The target is a DNA-binding protein from Desulfovibrionaceae, possibly just one domain of it.

Target sequence: MNKVDWERPLNEDEKEFKAMVTDHLPAIVCRTEIAKLTGGWLTLNTIKKDDSNGTGPRKRFTSGRKVLYRRDDLIEYGIRRFGLVEIKGIAA

Starting nanobody, numbered sequentially along the chain: QVQLVESGGGLVQAGDSLRLSCAASGLTFKLIFGGWFRQAPGREREFVASINVAFGSTYGTDSVKGRFAISRDNAKNTMYLQMNSLKPEDTAVYYCAAVALGIGGPVPLYWGQGTQVTVSS

Co-folded model of the target and the binder:
């Protein structure tokens, strides 16, 4: 399991993907809401396992029994953890 | 294979309206986000608007807020960008984009080929 390289700058495709997603998430995302809010892109089980291994989102918080993430940390975790494949259009 | 095809671009005058369409066809994927970007000559492609497919919520960047509205017709697998009160600075190639659900791997980000919008003063 490779560590997420937080020092690598996002490339242009990754920035565009982040721009499409960012404002659809609340600023603070509860771990149990992740699958619903991301349409299934990110899931509770994967993030719990990655957090346990030290490879989850860059930062997490707790409030009582809830685990929370800043949306930017969550989005960038997903991009760096799973990657992105661009599929360009073909001229008609 | 999934394809996004834009239409509805053209040459208009300042103050006019246009509606861009983005039709999705091909393999069945669950789309989770959709959006529009634009690229003016000599500039980087910039974000315009996005929609969360599941909830229907929409967001538009500050420069188009109140003038442009993104929408989707799920039955037709088509996204729209309604552009009102067009300005010369809106002149660009407009690209639709869609994000599909990845199955344990990289997220597919699909792009259309682009449609030209030219707004003369």
């Amino acid at each position: 399991m490779n560590k997420v390289d937080w020092e690598r700058p996002l490339n242009e495709d990754e920035k565009e993907f982040k721009a499409m997603v960012t404002d659809h998430l609340p600023a603070i995302v509860c771990r149990t809401e992740i699958a619903k809010l991301t349409g299934g892109w990110l899931t509770l089980n994967t993030i719990k396992k990655d957090d346990s291994n030290g490879t989850g989102p860059r930062k997490r918080f707790t409030s009582g029994r809830k685990v929370l993430y800043r949306r930017d940390d969550l989005i960038e975790y997903g991009i760096r953890r799973f990657g992105l494949v661009e599929i360009k259009g073909i001229a008609a | 294979q999934v394809q996004l095809v834009e239409s509805g671009g053209g040459l208009v005058q300042a103050g006019d309206s246009l509606r861009l369409s983005c039709a999705a066809s091909g393999l069945t994927f669950k789309l989770i986000f959709g959006g529009w970007f634009r690229q003016a000559p000599g500039r980087e492609r910039e974000f315009v608007a996005s929609i969360n497919v599941a909830f229907g919520s929409t967001y538009g960047t500050d420069s188009v807020k109140g003038r442009f509205a993104i929408s989707r017709d799920n039955a037709k697998n088509t996204m729209y960008l309604q552009m009102n009160s067009l300005k010369p600075e809106d002149t660009a190639v407009y690209y639709c984009a869609a994000v599909a659900l990845g199955i344990g791997g990289p997220v597919p980000l699909y792009w259309g080929q682009g449609t030209q919008v030219t707004v003369s003063s």

Every structure and binding outcome here is a computed prediction, and none has been measured.

The first candidate puts isoleucine in place of Ser50, in the binder's CDR2. The serine lies against the target's Met20 and hydrogen-bonds to that residue's backbone and to His24. Carrying this change, the binder is predicted to bind far worse than the starting design. No reliable pose emerges. Isoleucine is bulkier and has no hydroxyl, so it probably crowds a snug polar site. The start remains the working design.

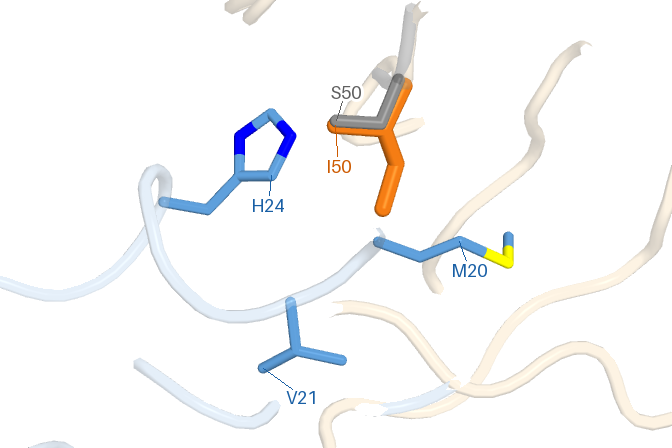
Isoleucine in place of Ser50, laid onto the earlier pose by the target's Met20, Val21 and His24, with the old side chain gray, the new one orange and target residues blue. Here and below, any dashes link polar atoms that lie close in one sampled model; the text follows the consensus of the predictions, so the two can differ.

In CDR3, lysines go in place of Pro108 and Leu109, and proline in place of Tyr110. Pro108 grazes the target's Val85 and Ile87, Leu109 makes backbone hydrogen bonds with both, and Tyr110 rests on Ile87. The variant's predicted grip on the target loosens sharply. Lys108 gains salt bridges to Asp13 and Glu16 and takes over the bond to Val85, while Lys109 loses its backbone pairing. The binder's Val107 also lets go of Trp41 and Gly83. CDR3 seems to have slipped out of register with the target's strand, and the changes are dropped.

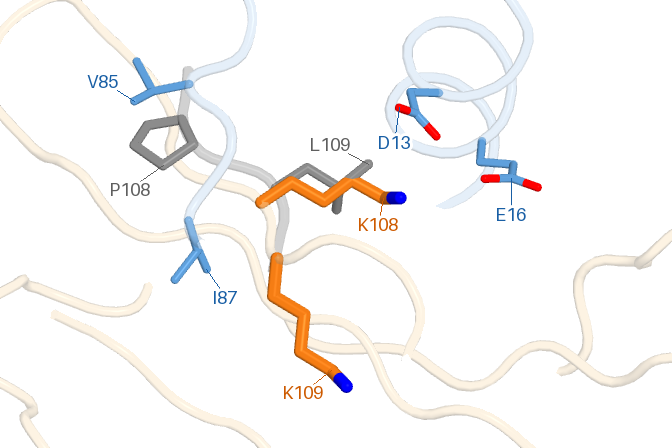
Lysines in place of Pro108 and Leu109 near the target's Asp13, Glu16, Val85 and Ile87, with the old binder laid onto the new pose.

Next come tyrosine in place of Lys30, leucine in place of Ile51 and lysine in place of Tyr59. Lys30 and Ile51 only brush the target's Gly39 and His24, respectively, while Tyr59 leans on Asp23. Affinity is estimated to be far lower than the working design's. With no dependable pose, contacts cannot explain the loss, and the set is discarded.

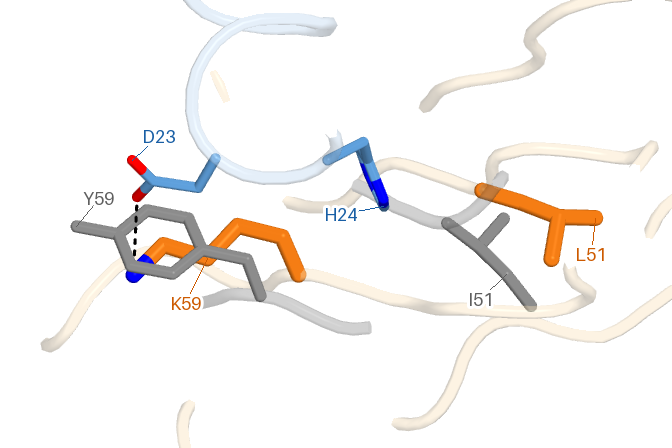
Lysine in place of Tyr59 and leucine in place of Ile51, near the target's Asp23 and His24.

Consider methionine in place of Leu109, whose backbone pairs with the target's Val85 and Ile87. In the prediction, this tends to leave binding alone. Methionine keeps the pairing and reaches Phe17, suggesting that the backbone matters more here than the choice between similar greasy side chains. Leucine stays.

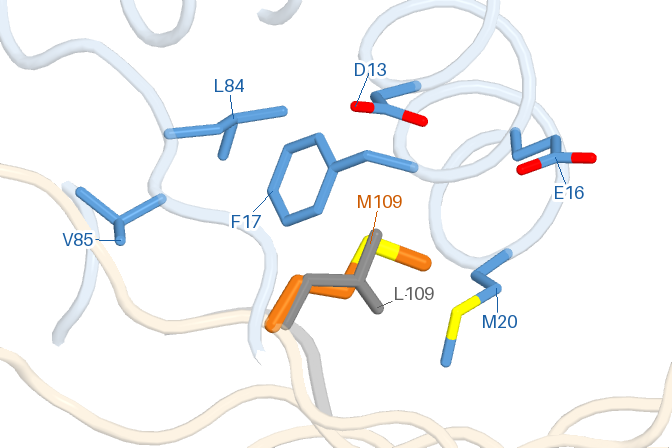
Methionine in place of Leu109, near the target's Phe17, Leu84 and Val85.

Another candidate tries aspartate in place of Phe55, arginine in place of Leu109 and tryptophan in place of Tyr110. Phe55 lies along the target's Lys36, while the other two engage its strand at Val85 and Ile87. Modelled binding drops steeply. Arg109 keeps the backbone bonds and adds salt bridges to Glu16 and Glu86, and Trp110 still meets Ile87. However, Asp55 finds no steady partner, and the binder's Val107 loses Leu84. Exposed charge pairs, which compete with water, may repay little of the lost nonpolar contact. None is kept.

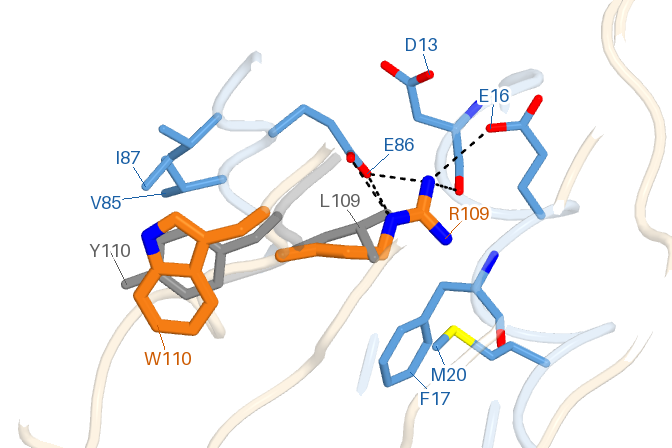
Arginine in place of Leu109 and tryptophan in place of Tyr110, near the target's Glu16, Glu86 and Ile87.

Leucine goes in place of Pro108, which has only glancing contact with the target's Val85 and Ile87. With it, the binder is predicted to bind better than the working design. Leu108 settles against Val85, the binder's Pro106 leaves Leu84 and Val85, and its Leu101 moves from Gly40 to Trp41. Leucine offers more nonpolar surface and a freer backbone than proline, either of which could help the loop seat itself. This becomes the working design.

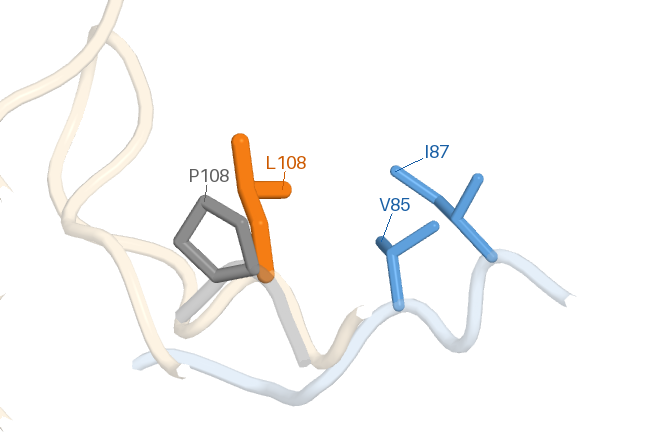
Leucine in place of Pro108, beside the target's Val85 and Ile87.

Glutamines now go in place of Tyr59 and Val99, with tyrosine in place of Leu108. Tyr59 covers the target's Asp23 and His24, Val99 sits on Phe17 and Met20, and Leu108 meets Val85. The computed grip loosens greatly, and no trustworthy pose is found. A polar amide on the greasy Phe17 and Met20 patch is a plausible cause, though no change is isolated. All are dropped.

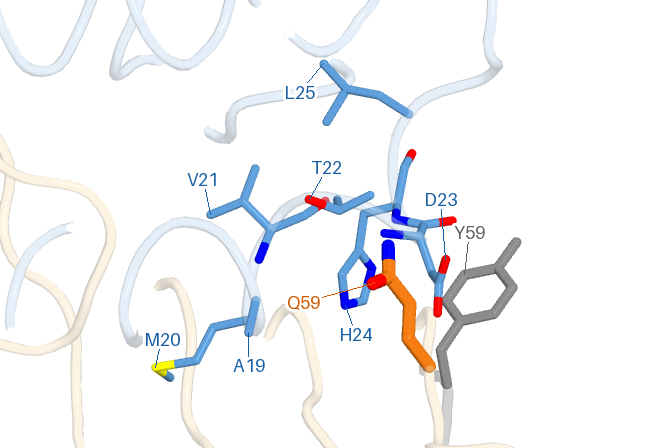
Glutamine in place of Tyr59, laid onto the earlier pose near the target's Asp23 and His24.

The next candidate has methionine in place of Ile32, phenylalanine in place of Val107 and glutamine in place of Leu108. Ile32 touches the target's Gly39 and Trp41, and Leu108 touches Val85. Val107 nestles among Phe17, Trp41 and Leu84, with backbone bonds to Gly83 and Val85. Estimated affinity is lower than the working design's. Phe107 keeps those contacts and extends to Gly78 and Phe82, but Met32 loses Gly39, Gln108 shifts to Ile87, and the binder's Phe55 leaves Lys36. Filling the pocket further may not offset the losses elsewhere. The working design stands.

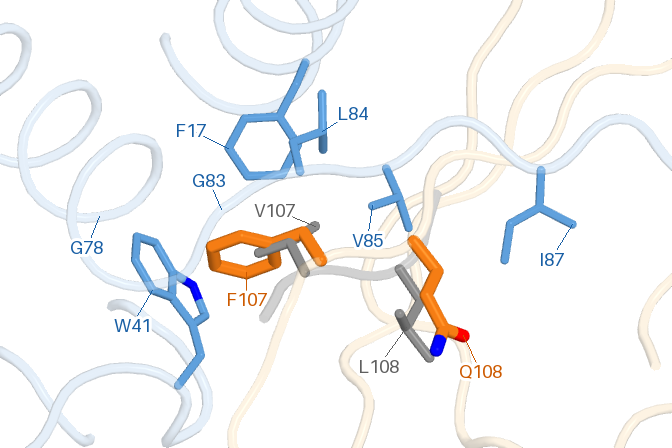
Phenylalanine in place of Val107 and glutamine in place of Leu108, near the target's Phe17, Trp41, Leu84 and Ile87.

Consider tyrosine in place of Ser50, the hydrogen-bonding partner of the target's Met20 and His24. This tends to worsen predicted binding severely, leaving no credible pose. Tyrosine has a hydroxyl but carries it at the far end of a ring, so, taken with isoleucine, the result suggests that this site needs something small. Serine stays.

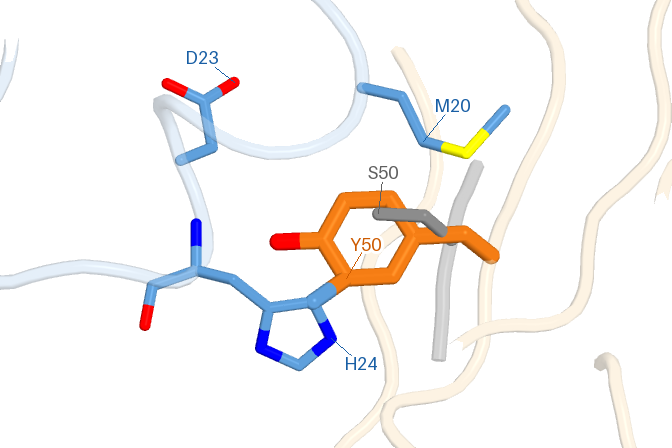
Tyrosine in place of Ser50, by the target's Met20, Asp23 and His24.

Threonine is tried in place of Ser57, arginine in place of Pro106 and leucine in place of Val107. Ser57 hydrogen-bonds to the target's His24, Pro106 skims Phe82 and Gly83, and Val107 occupies the pocket of Phe17, Trp41 and Leu84. Binding rises, according to the model. Leu107 keeps the pocket contacts and backbone bonds, Arg106 lies against Val85 as the binder's Leu108 leaves it, and its Leu109 gains Asp13. Thr57 gives up the hydrogen bond. A fuller pocket or the loss of a rigid proline could explain the gain, but credit cannot be divided. All three changes enter the working design.

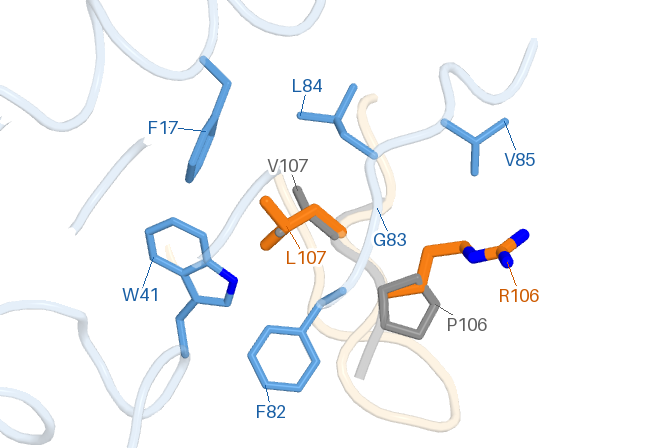
Leucine in place of Val107 and arginine in place of Pro106, near the target's Phe17, Trp41, Leu84 and Val85.

Leucine goes in place of Ile51, which hardly reaches the target's His24. So changed, the binder is expected to bind like the working design. Leu51 is just as peripheral, which suggests that the earlier loss involving it owed more to the changes at binder positions 30 or 59. Isoleucine is retained.

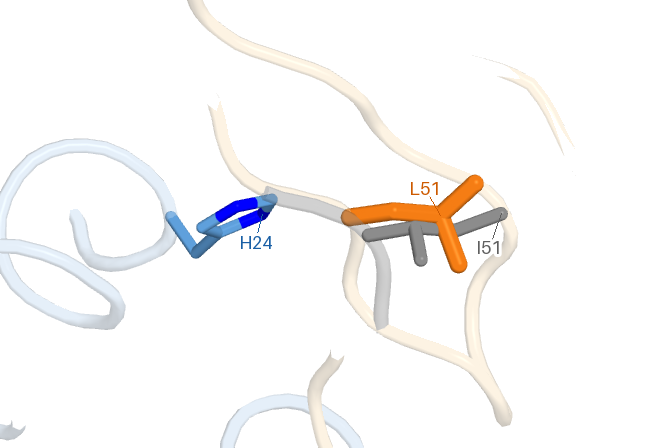
Leucine in place of Ile51, near the target's His24.

In CDR1, tryptophan goes in place of Phe33, which contacts the target's Val21, His24 and Thr38. The predicted grip neither tightens nor loosens. The larger ring also reaches Phe17 and Trp41, while the binder's Asn52 loses its hydrogen bond to the backbone of Leu37. Gain and loss may cancel, and phenylalanine stays.

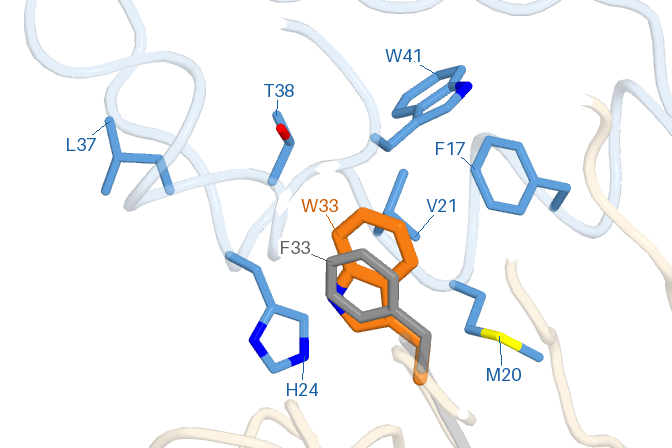
Tryptophan in place of Phe33, among the target's Phe17, Val21, His24, Thr38 and Trp41.

Now glutamine goes in place of Phe33, serine in place of Thr58 and asparagine in place of Gly104. Phe33 rests on the target's Val21, His24 and Thr38, whereas Thr58 only grazes His24 and Gly104 only grazes Phe82. Affinity is estimated to be close to the working design's. Gln33 lies against Met20 and Val21 and hydrogen-bonds to His24 and the Met20 backbone, perhaps making up for the missing ring. The other two remain marginal, and nothing is carried forward.

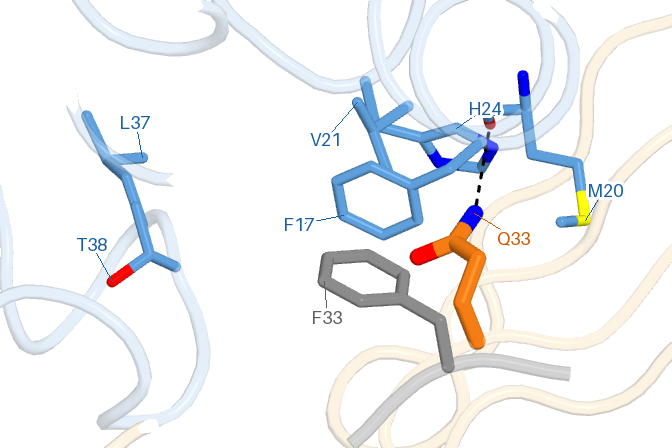
Glutamine in place of Phe33, near the target's Met20, Val21 and His24.

Consider threonine in place of Asn52, asparagine in place of Thr58 and tryptophan in place of Leu107. Asn52 bonds to the backbone of the target's Leu37, Thr58 brushes His24, and Leu107 fills the pocket. Together these tend to worsen modelled binding greatly. Thr52 trades its bond for contact with His24, and Asn58 stays peripheral. Trp107 keeps its backbone bonds, Phe17 and Trp41, but loses Leu84. Tryptophan may be too large to seat properly, although it is not tested alone. The set is dropped.

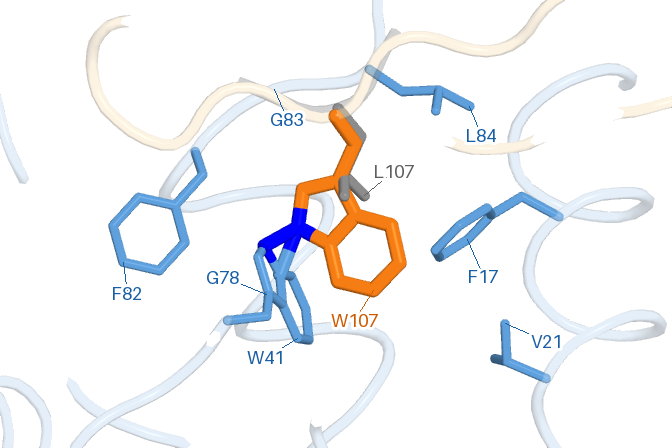
Tryptophan in place of Leu107, near the target's Phe17, Trp41 and Leu84.

Glutamine is tried in place of Leu101, phenylalanine in place of Arg106 and glycine in place of Leu107. Leu101 touches the target's Trp41, Arg106 touches Val85, and Leu107 sits among Phe17, Trp41 and Leu84. Computed binding drops. Gln101 adds a hydrogen bond to the Trp41 backbone and Phe106 meets Gly83 and Val85, but Gly107 retains only its backbone bonds. The emptied pocket is the likeliest cost, and the working design is unchanged.

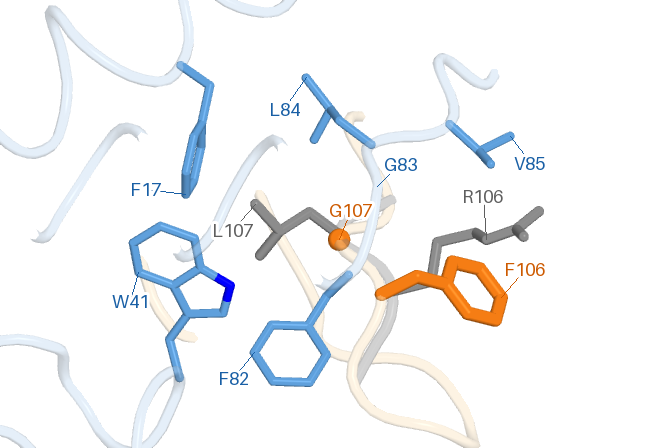
Glycine in place of Leu107 and phenylalanine in place of Arg106, near the target's Phe17, Trp41, Leu84 and Val85.

Arginine goes in place of Asn52, which hydrogen-bonds to the backbone of the target's Leu37. Carrying it, the binder is predicted to bind much like the working design. Arg52 preserves that bond and adds another to the His24 backbone, while the binder's Phe33 loses Thr38. The site apparently accommodates a longer donor without rewarding it, so asparagine stays.

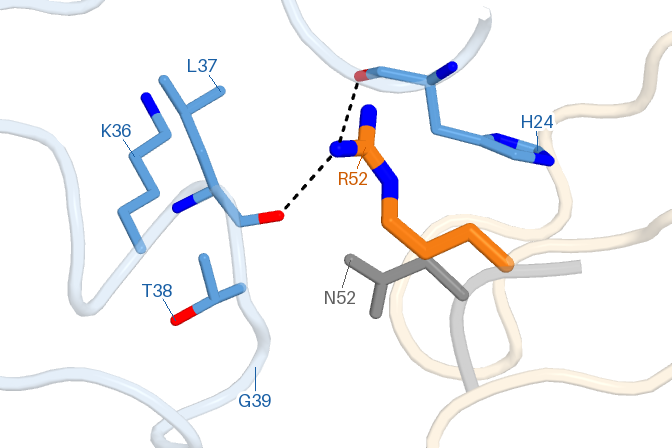
Arginine in place of Asn52, near the target's His24, Leu37 and Thr38.

Next are aspartate in place of Gly35, leucine in place of Phe55 and methionine in place of Leu109. Gly35 just reaches the target's Met20, Phe55 lies along Lys36, and Leu109 touches Asp13 and Leu84 besides pairing with the strand. The modelled grip loosens. Leu55 adds Leu37, and Met109 keeps only the backbone pairing. Asp35 presses on Met20, and the binder's Ser50 loses its bond to that residue. Since methionine at 109 seemed neutral earlier, a charge crowded against Met20 is the main suspect. None is kept.

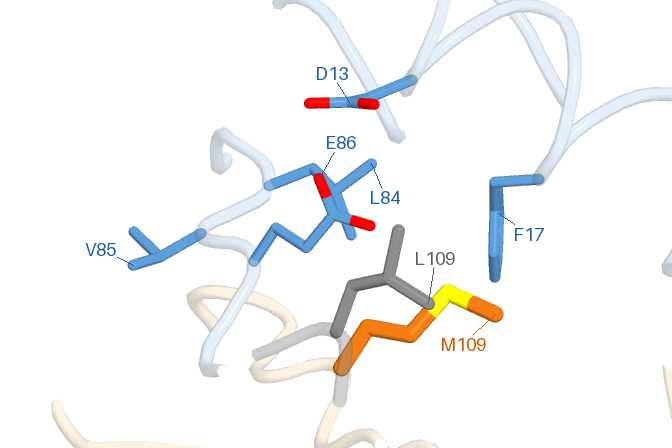
Methionine in place of Leu109, near the target's Asp13, Leu84 and Val85.

Histidine goes in place of Ser50, serine in place of Asn52 and tyrosine in place of Leu108. Ser50 bonds to the target's Met20 and His24, Asn52 bonds to Leu37, and Leu108 now rests on Ile87. Estimated affinity is far below the working design's. His50 hydrogen-bonds to Asp23 and His24, and Tyr108 spans Val85 and Ile87, but the bonds to Met20 and Leu37 vanish. The binder's framework residues Phe37 and Phe47 lose Met20 and Ala19, respectively. Bulk at position 50 may be levering the binder off the helix, and the changes are discarded.

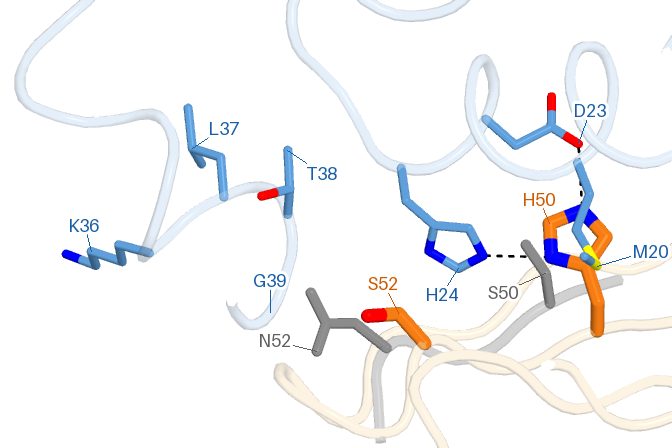
Histidine in place of Ser50 and serine in place of Asn52, near the target's Met20, Asp23, His24 and Leu37.

Consider methionine in place of Phe33, the neighbor of the target's Val21, His24 and Thr38. This tends to leave predicted binding where it is. Met33 exchanges Thr38 for Met20, and the binder's Asn52 loses its bond to Leu37. Position 33 appears to accept quite varied side chains, and phenylalanine is retained.

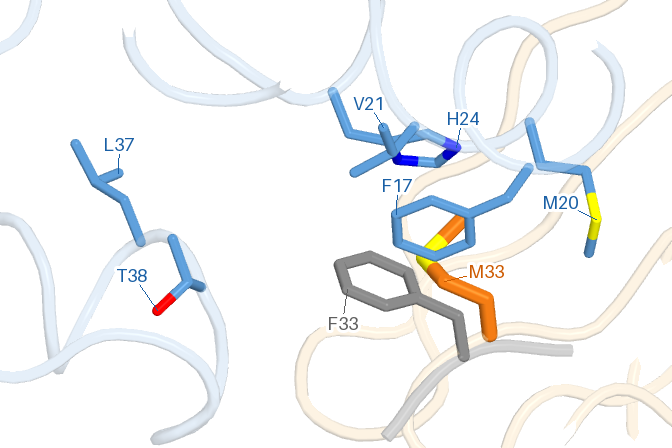
Methionine in place of Phe33, near the target's Met20, Val21 and His24.

The best design overall carries threonine in place of Ser57, arginine in place of Pro106, and leucines in place of Val107 and Pro108. It is predicted to bind better than the start, with a confidently modelled interface.

Final sequence: QVQLVESGGGLVQAGDSLRLSCAASGLTFKLIFGGWFRQAPGREREFVASINVAFGTTYGTDSVKGRFAISRDNAKNTMYLQMNSLKPEDTAVYYCAAVALGIGGRLLLYWGQGTQVTVSS

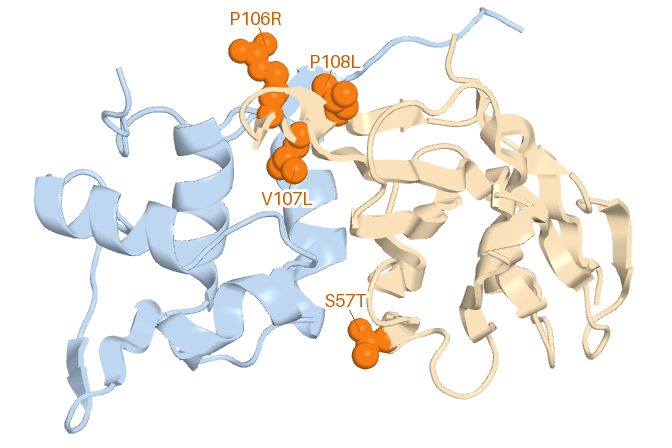
The whole final complex, with the target pale blue, the binder pale orange and side chains that differ from the start as orange spheres.

The predictions favor a binder that holds both the target's helix around Met20 and its strand around Val85. On the helix, they favor a small serine at binder position 50, bonded to Met20 and His24. Around it, the binder's Phe37, Phe47, Ala97 and Val99 cover Met20, its Tyr59 lies on Asp23 and His24, and its Arg45 pairs with Glu16. Along the strand, they favor backbone hydrogen bonds from binder positions 107 and 109, leucine over proline at 108, and a medium nonpolar side chain at 107 for the pocket of Phe17, Trp41 and Leu84. Binder positions 33, 51 and 52 allow some variation without predicted gain.

The clearest thing to avoid is bulk at binder position 50. Combined changes also argue, less firmly, against emptying or overfilling the pocket, putting charged or polar groups at positions 35 and 99, and giving up backbone pairing or nonpolar contact for salt bridges.